# Reshaping a nanobody against an NPCBM/NEW2 domain

The starting design is a nanobody that lays its framework face and third binding loop, CDR3, against the strands of its target, an NPCBM/NEW2 domain-containing protein from Pseudonocardiaceae.

Target sequence: MELDTSNGDTGPGDGPPIVIGGVKYAKGLGAHAPSVIEYYTDSRCTSVTADVGIDDGQGTNGTGTFEIWADGRKVTDSATVTNQMPAKALSADVTGATFVRLVTTDAGDNKNYDHTDWGNARITCS

Starting nanobody: EVQLVESGGGLVQTGGSLRLSCTASGSDTDFLIMGWYRQVPGTQYELVAGIISSRRIHYEDSVKGRFTISRDNAKNTLYLQMNSLKPEDTGMYYCAGVQLGELSLSWGQGTQVTVSS

Structure prediction before any mutation:
């Protein structure tokens, strides 16, 4: 399981853009399902938003889910998404959380390694 | 636009030390939240150390007392001092940060740490 920007970003210059359903995102997180990215927020943050989906570079048969957790509570999820679907907007109230976790799953595939993107992921903190 | 670039990884013997650096560049380098993460191939990303508001620090239990996160705002650089390294610390290390306001989550490209027996 790897953190990547969906692909051969080891070349010279910028890594490749995140692309979901034909839409390019200049910022975001590229990951592979299953994955967990945890942020230490110490109750300073209130919301997380992202446009989530399977990266277009996956080709075919990509599936996954995206979840946003505030400490031990799942706040929201995308349900199952498949490759080439338009990005799905997620919004989560994470007020009071010491940790925020961005979680991707294989959506019942169990062993496949899907390119899962959090396009334009944002967190609001004070 | 901001970019994070990690450096300082390498091969080191058990018991050795490395200092990782993460330098922010671009038009807005004022981060509220920063952290160091690692991934061993075949595993999930693990938050190793986090810092918020330059004063509140969190360490993952397995690195407490061995690793120290710190920040030099004048240099726009986040550090991870890693002492008493163990083979289980082997992995790709990433820094990530969240800027003030409606902050974007940003990741660096990673730096490899390999701890040999």
């Amino acid at each position: 399981m790897e953190l990547d920007t969906s692909n051969g970003d080891t070349g010279p210059g910028d890594g490749p853009p995140i692309v979901i359903g034909g839409v390019k995102y200049a910022k975001g997180l590229g990951a592979h399902a299953p994955s967990v990215i945890e942020y230490y927020t110490d109750s300073r943050c209130t919301s997380v938003t992202a446009d989530v989906g399977i990266d277009d570079g996956q080709g075919t048969n990509g599936t996954g889910t995206f979840e946003i957790w505030a400490d031990g509570r799942k706040v929201t999820d995308s349900a199952t998404v498949t490759n080439q679907m338009p990005a799905k907007a997620l919004s989560a109230d994470v007020t009071g959380a010491t940790f925020v976790r961005l979680v991707t799953t294989d959506a019942g595939d169990n062993k496949n390694y899907d390119h899962t993107d959090w396009g334009n992921a944002r967190i609001t903190c004070s | 636009e901001v970019q994070l670039v990690e450096s300082g990884g390498g091969l080191v013997q058990t018991g050795g030390s490395l200092r990782l650096s993460c330098t922010a560049s671009g038009s807005d380098t004022d981060f509220l939240i920063m952290g160091w993460y690692r991934q061993v191939p075949g595993t999930q990303y693990e938050l190793v150390a986090g810092i918020i508001s330059s004063r509140r620090i969190h360490y993952e239990d397995s690195v407490k007392g061995r690793f120290t996160i710190s920040r030099d705002n004048a240099k726009n650089t986040l550090y991870l001092q890693m002492n008493s390294l163990k083979p289980e610390d082997t992995g790709m290390y990433y820094c990530a940060g969240v800027q003030l306001g409606e902050l974007s989550l940003s990741w660096g490209q990673g730096t490899q740490v390999t701890v040999s027996s």

Numbering runs sequentially along each chain, without an antibody scheme. In CDR3, the binder's Leu103 and Leu105 form backbone hydrogen bonds with target Ile123 and Ala121. Framework Leu47 covers target Tyr40 and Phe99, while CDR1 and CDR2 meet the target loop around Asp42. All structures and binding outcomes here come from computation, not experiment.

Each design swaps binder residues in the template, meaning the best design so far.

## Design 1: R56W and E102D

Both swaps alter salt bridges: binder Arg56 pairs with target Asp42, and binder Glu102 with target Arg122. The design ranks far lower, with no reliable pose. Tryptophan removes a charge and aspartate shortens the reach of another, so either could be responsible.

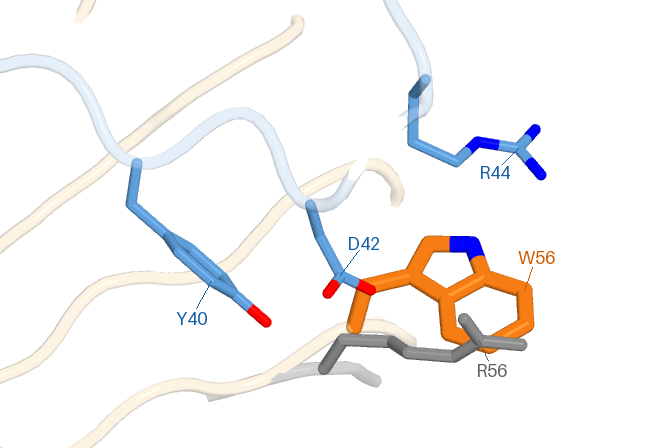
R56W near target Tyr40, Asp42 and Arg44, with the old side chain gray, the new one orange and target residues blue. The close-ups each come from a single predicted structure, whose polar contacts are dashed; the description keeps to bonds found in a majority of the models.

## Design 2: I33P

Ile33 in CDR1 rests against target Thr41. Proline is predicted to impair binding severely, and the nanobody's placement becomes uncertain. Its ring restricts the backbone and removes an amide hydrogen, which may distort this segment.

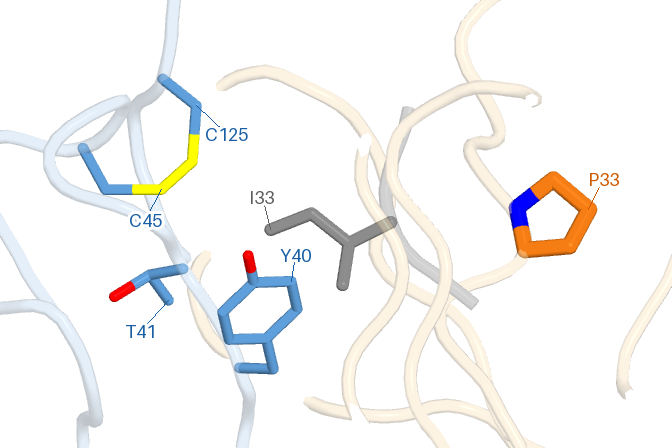
I33P, overlaid on the template pose, near target Tyr40, Thr41 and Cys125.

## Design 3: I51Y and G101R

Ile51 in CDR2 grazes target Tyr40, and Gly101 in CDR3 has no lasting contact. The pair is inferior by the score. Neither replacement engages the target steadily, and binder Glu102 loses its salt bridge, suggesting an indirect effect on loop shape.

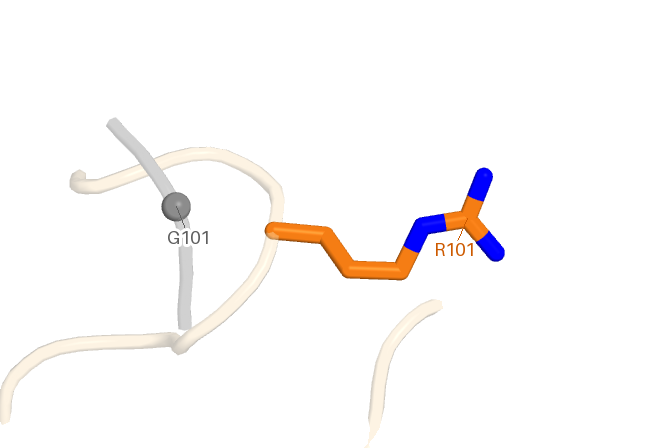
G101R, with the old binder overlaid on the new pose and no target residue close enough to draw.

## Design 4: I52K and S104G

Binder Ile52 nestles among target Tyr40, Thr41 and Arg44, while binder Ser104 touches target Lys27. These swaps are predicted to destabilize the complex greatly, and no convincing pose emerges. Lysine may be repelled by target Arg44, and glycine may loosen CDR3.

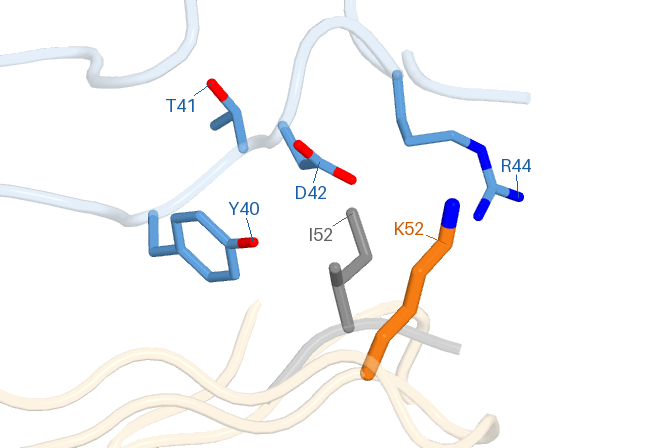
I52K, overlaid on the template pose, near target Tyr40, Asp42 and Arg44.

## Design 5: V98H

Val98 in CDR3 sits against target Tyr39 and Ile123. With histidine, the design ranks far lower and cannot be placed reliably. A larger, polar ring probably suits this hydrophobic patch poorly.

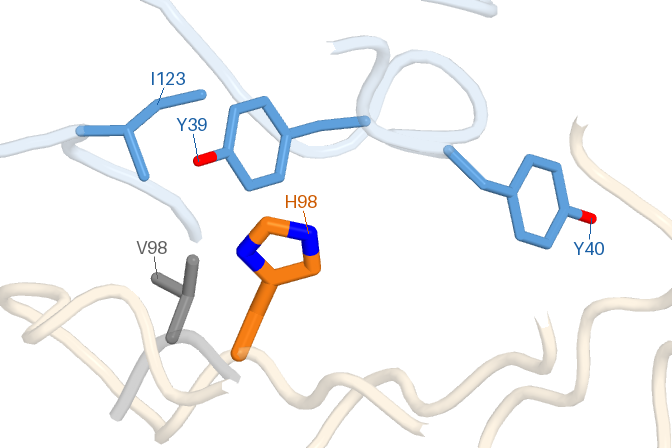
V98H beside target Tyr39, Tyr40 and Ile123.

## Design 6: I33F and V98L

These swaps enlarge binder Ile33, which touches target Thr41, and binder Val98, which touches target Tyr39 and Ile123. They are predicted to impair binding. The phenylalanine meets target Tyr40, the leucine keeps only target Ile123, and the pose shifts. The added bulk may displace the framework, which loses contacts.

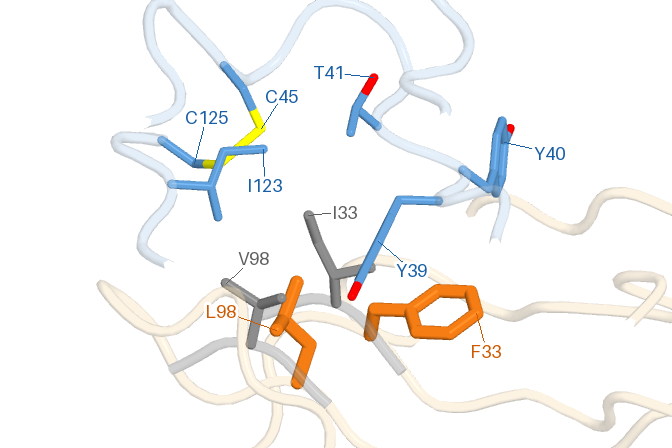
I33F and V98L near target Tyr39, Tyr40, Thr41 and Ile123.

## Design 7: L100T and L103Q

In CDR3, Leu100 has no steady partner, while Leu103 both packs against and hydrogen-bonds to target Ile123. The result is superior by the score and becomes the template. Binder Gln103 keeps the backbone bond, and Thr100 brushes target Cys125 and Ser126. Polar side chains may suit this edge of the interface, although neither swap can be credited alone.

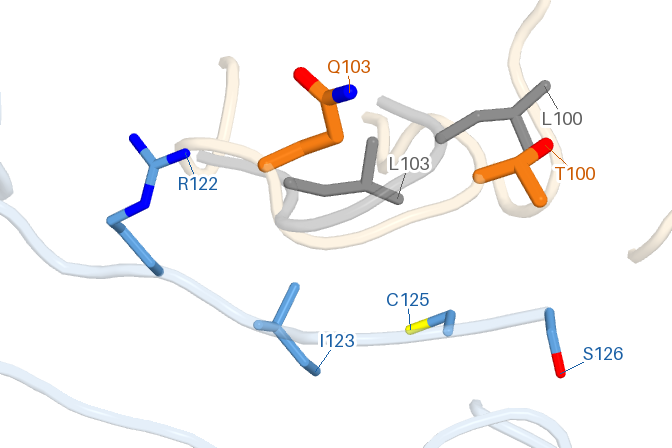
L100T and L103Q near target Arg122, Ile123, Cys125 and Ser126.

## Design 8: G50R and S104G

Binder Gly50 lightly touches target Tyr40, and binder Ser104 now hydrogen-bonds to target Arg122. This design is far inferior by the score, with no dependable pose. Arginine may not fit in glycine's space, and position 104 gives up its hydroxyl.

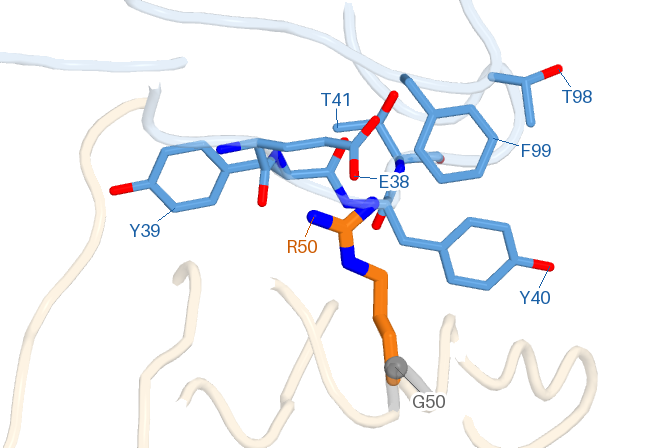
G50R, overlaid on the template pose, near target Glu38, Tyr40 and Phe99.

## Design 9: E102G

Binder Glu102 holds target Arg122 through a salt bridge, packing and a backbone hydrogen bond. Removing its side chain is predicted to destabilize the complex. Glycine merely skims target Ile123, so the lost arginine contacts are the likely cost.

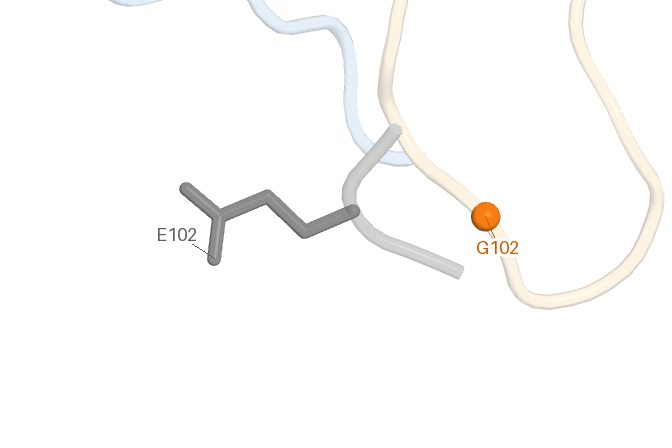
E102G, with the old binder overlaid on the new pose and no target residue close enough to draw.

## Design 10: I33V

This swap trims one carbon from binder Ile33, still against target Thr41. It is predicted to improve binding and is carried forward. Valine meets target Tyr40, while framework Thr43 and Tyr45 gain backbone hydrogen bonds with target Val36. The smaller side chain may let the framework settle along that strand.

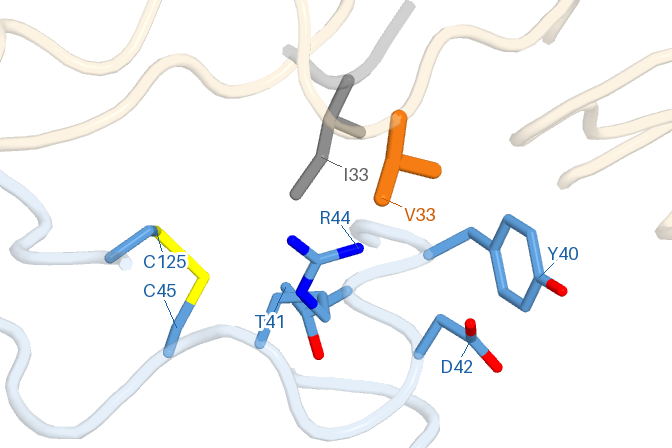
I33V near target Tyr40, Thr41 and Asp42.

## Design 11: R56K and S104P

Binder Arg56 pairs with target Asp42, and binder Ser104 bonds to target Arg122. The design ranks about level with the template, which stays. Lysine preserves the salt bridge, and proline rests against target Lys27 and Arg122, perhaps offsetting lost hydrogen bonds.

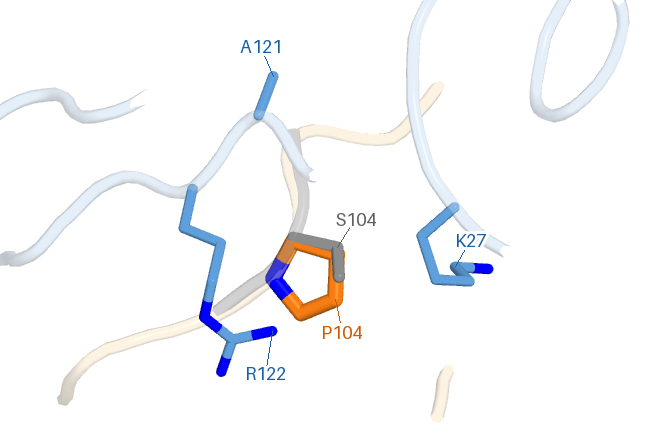
S104P beside target Lys27, Ala121 and Arg122.

## Design 12: G50A and I52L

In CDR2, Gly50 grazes target Tyr40, and Ile52 contacts target Tyr40 and Asp42. Together the swaps rank lower. Alanine packs against the tyrosine and leucine keeps both partners, but binder Val33 loses its contact with that ring. Crowding is a possible cause.

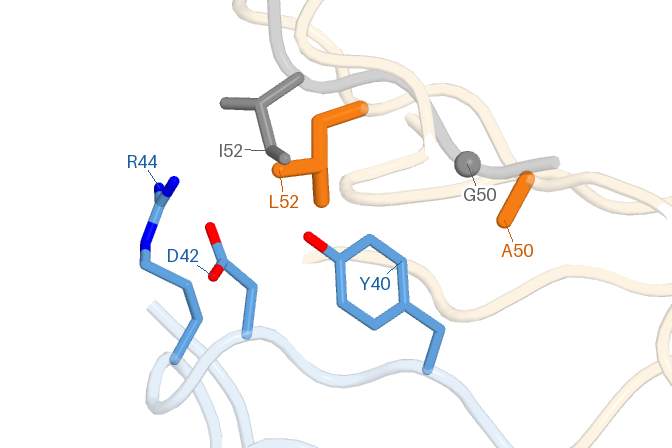
G50A and I52L near target Tyr40, Asp42 and Arg44.

## Design 13: Q99R and Q103L

Binder Gln99 just reaches target Cys125, while binder Gln103 packs and backbone-bonds with target Ile123. The swaps are predicted to impair binding sharply. Arginine finds no steady partner, and leucine packs without the backbone bond. Leucine made that bond in the starting design, so its loss probably depends on the surrounding sequence.

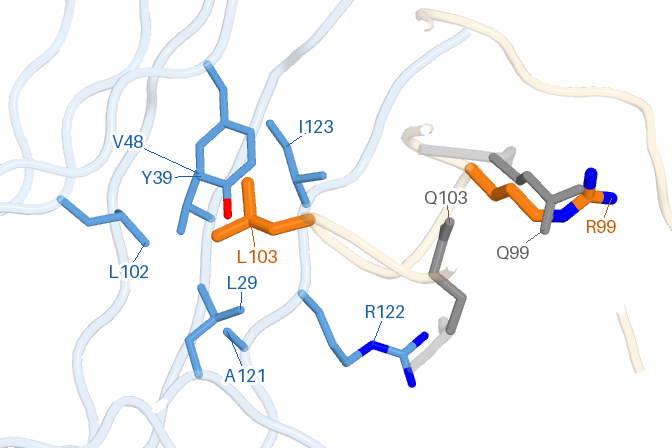
Q99R and Q103L, with the old binder overlaid on the new pose, near target Tyr39, Arg122 and Ile123.

## Design 14: L32I and L105E

Binder Leu32 touches target Cys125 and Ser126. Binder Leu105 lies among target Tyr39, Ala121 and Ile123, bonding to the alanine's backbone. The design ranks far lower. Isoleucine keeps its partners, but the pose shifts, and glutamate lies against target Leu29 and Tyr39 without the backbone bond. Charge in a hydrophobic site is the likelier cause.

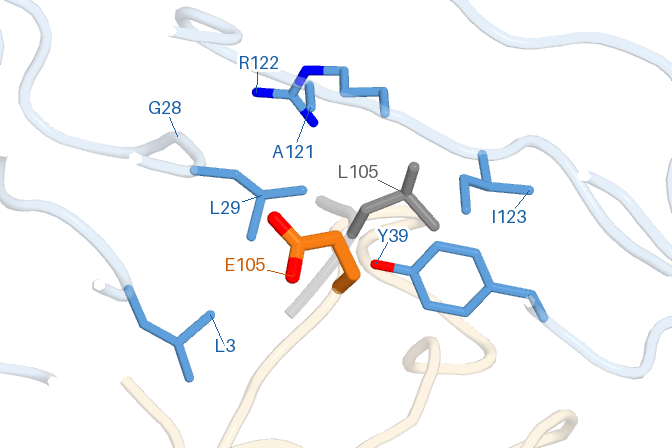
L105E near target Leu29, Tyr39, Ala121 and Ile123.

## Design 15: G50A and A96W

Binder Gly50 and Ala96 scarcely reach target Tyr40 and Tyr39, respectively. Enlarging both is predicted to stabilize the complex, giving a new template. Alanine meets target Tyr40, and tryptophan covers target Tyr39 and Ile123. Since G50A also appeared in a lower-ranking design, tryptophan filling spare space is a plausible explanation, though it is not tested alone.

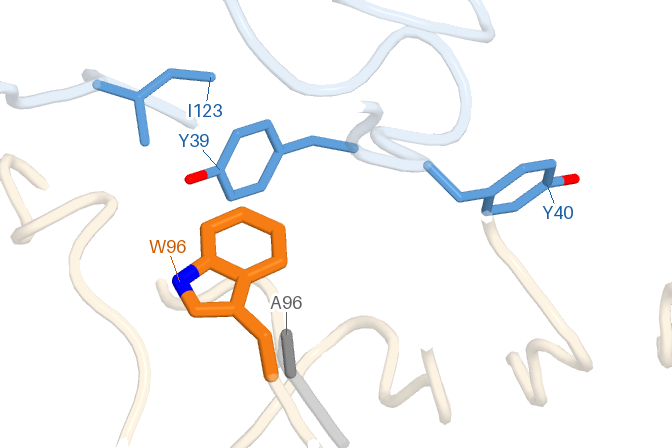
A96W beside target Tyr39, Tyr40 and Ile123.

## Design 16: T100L and Q103L

The original leucines replace binder Thr100, which brushes target Cys125 and Ser126, and binder Gln103, which bonds to target Ile123. The reversal is far inferior by the score and yields no trustworthy pose. This supports a preference for the polar pair without separating their roles.

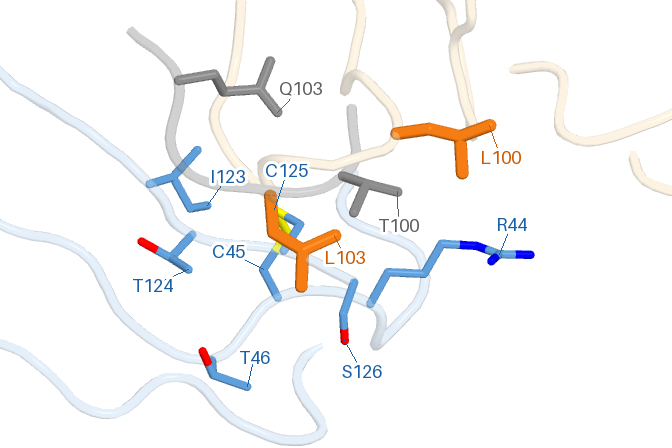
T100L and Q103L, overlaid on the template pose, near target Ile123, Cys125 and Ser126.

## Design 17: I52V and R56Y

Binder Ile52 touches target Asp42, and binder Arg56 pairs with that aspartate while lying near the like-charged target Arg44. Predicted binding is essentially unchanged, so the template stays. Valine keeps the contact, whereas tyrosine only grazes target Tyr40. Relief of repulsion may balance the lost salt bridge.

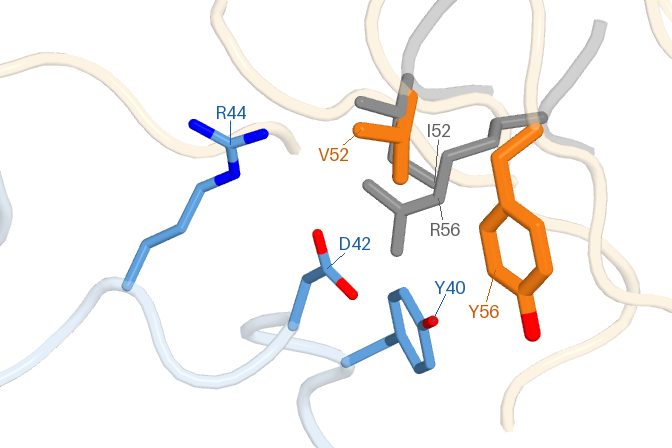
I52V and R56Y near target Tyr40, Asp42 and Arg44.

## The resulting nanobody

Design 15 is the best overall. It carries I33V, G50A, A96W, L100T and L103Q, ranks far higher than the start and has a confidently predicted interface.

Final sequence: EVQLVESGGGLVQTGGSLRLSCTASGSDTDFLVMGWYRQVPGTQYELVAAIISSRRIHYEDSVKGRFTISRDNAKNTLYLQMNSLKPEDTGMYYCWGVQTGEQSLSWGQGTQVTVSS

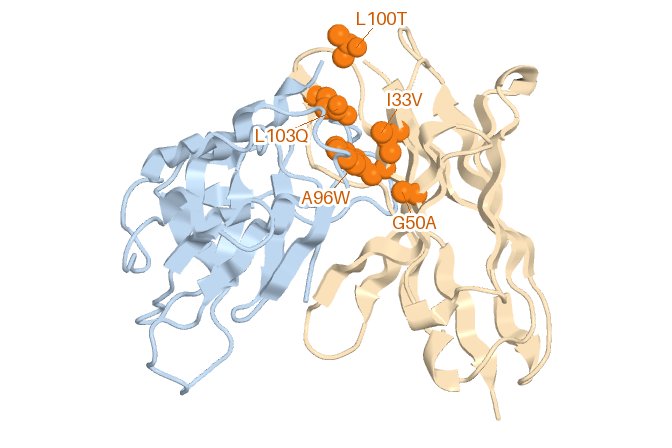
The final complex, with the target pale blue, the binder pale orange and side chains that differ from the start as orange spheres.

## What this target wants from a binder

The predictions favor backbone pairing on both sides of a hydrophobic center. Binder residues 101, 103 and 105 bond to target Cys125, Ile123 and Ala121, while framework Thr43 and Tyr45 follow the target strand around Val36. Between them, binder Trp96 and Leu105 cover target Tyr39 and Ile123.

Around target Tyr40, the predictions favor compact binder side chains: valine at 33, alanine at 50 alongside Trp96, and isoleucine or valine at nearby 52. In CDR3 they favor valine at 98, the polar Thr100 and Gln103 pair, and glutamate at 102 facing target Arg122. The salt bridge from binder position 56 appears more dispensable.

In the binder, they disfavor proline at 33, histidine at 98 and glycine at 102. Paired swaps also argue, less directly, against charge at 50, 52 or 105, glycine at 104, and extra bulk at 33 and 98 together.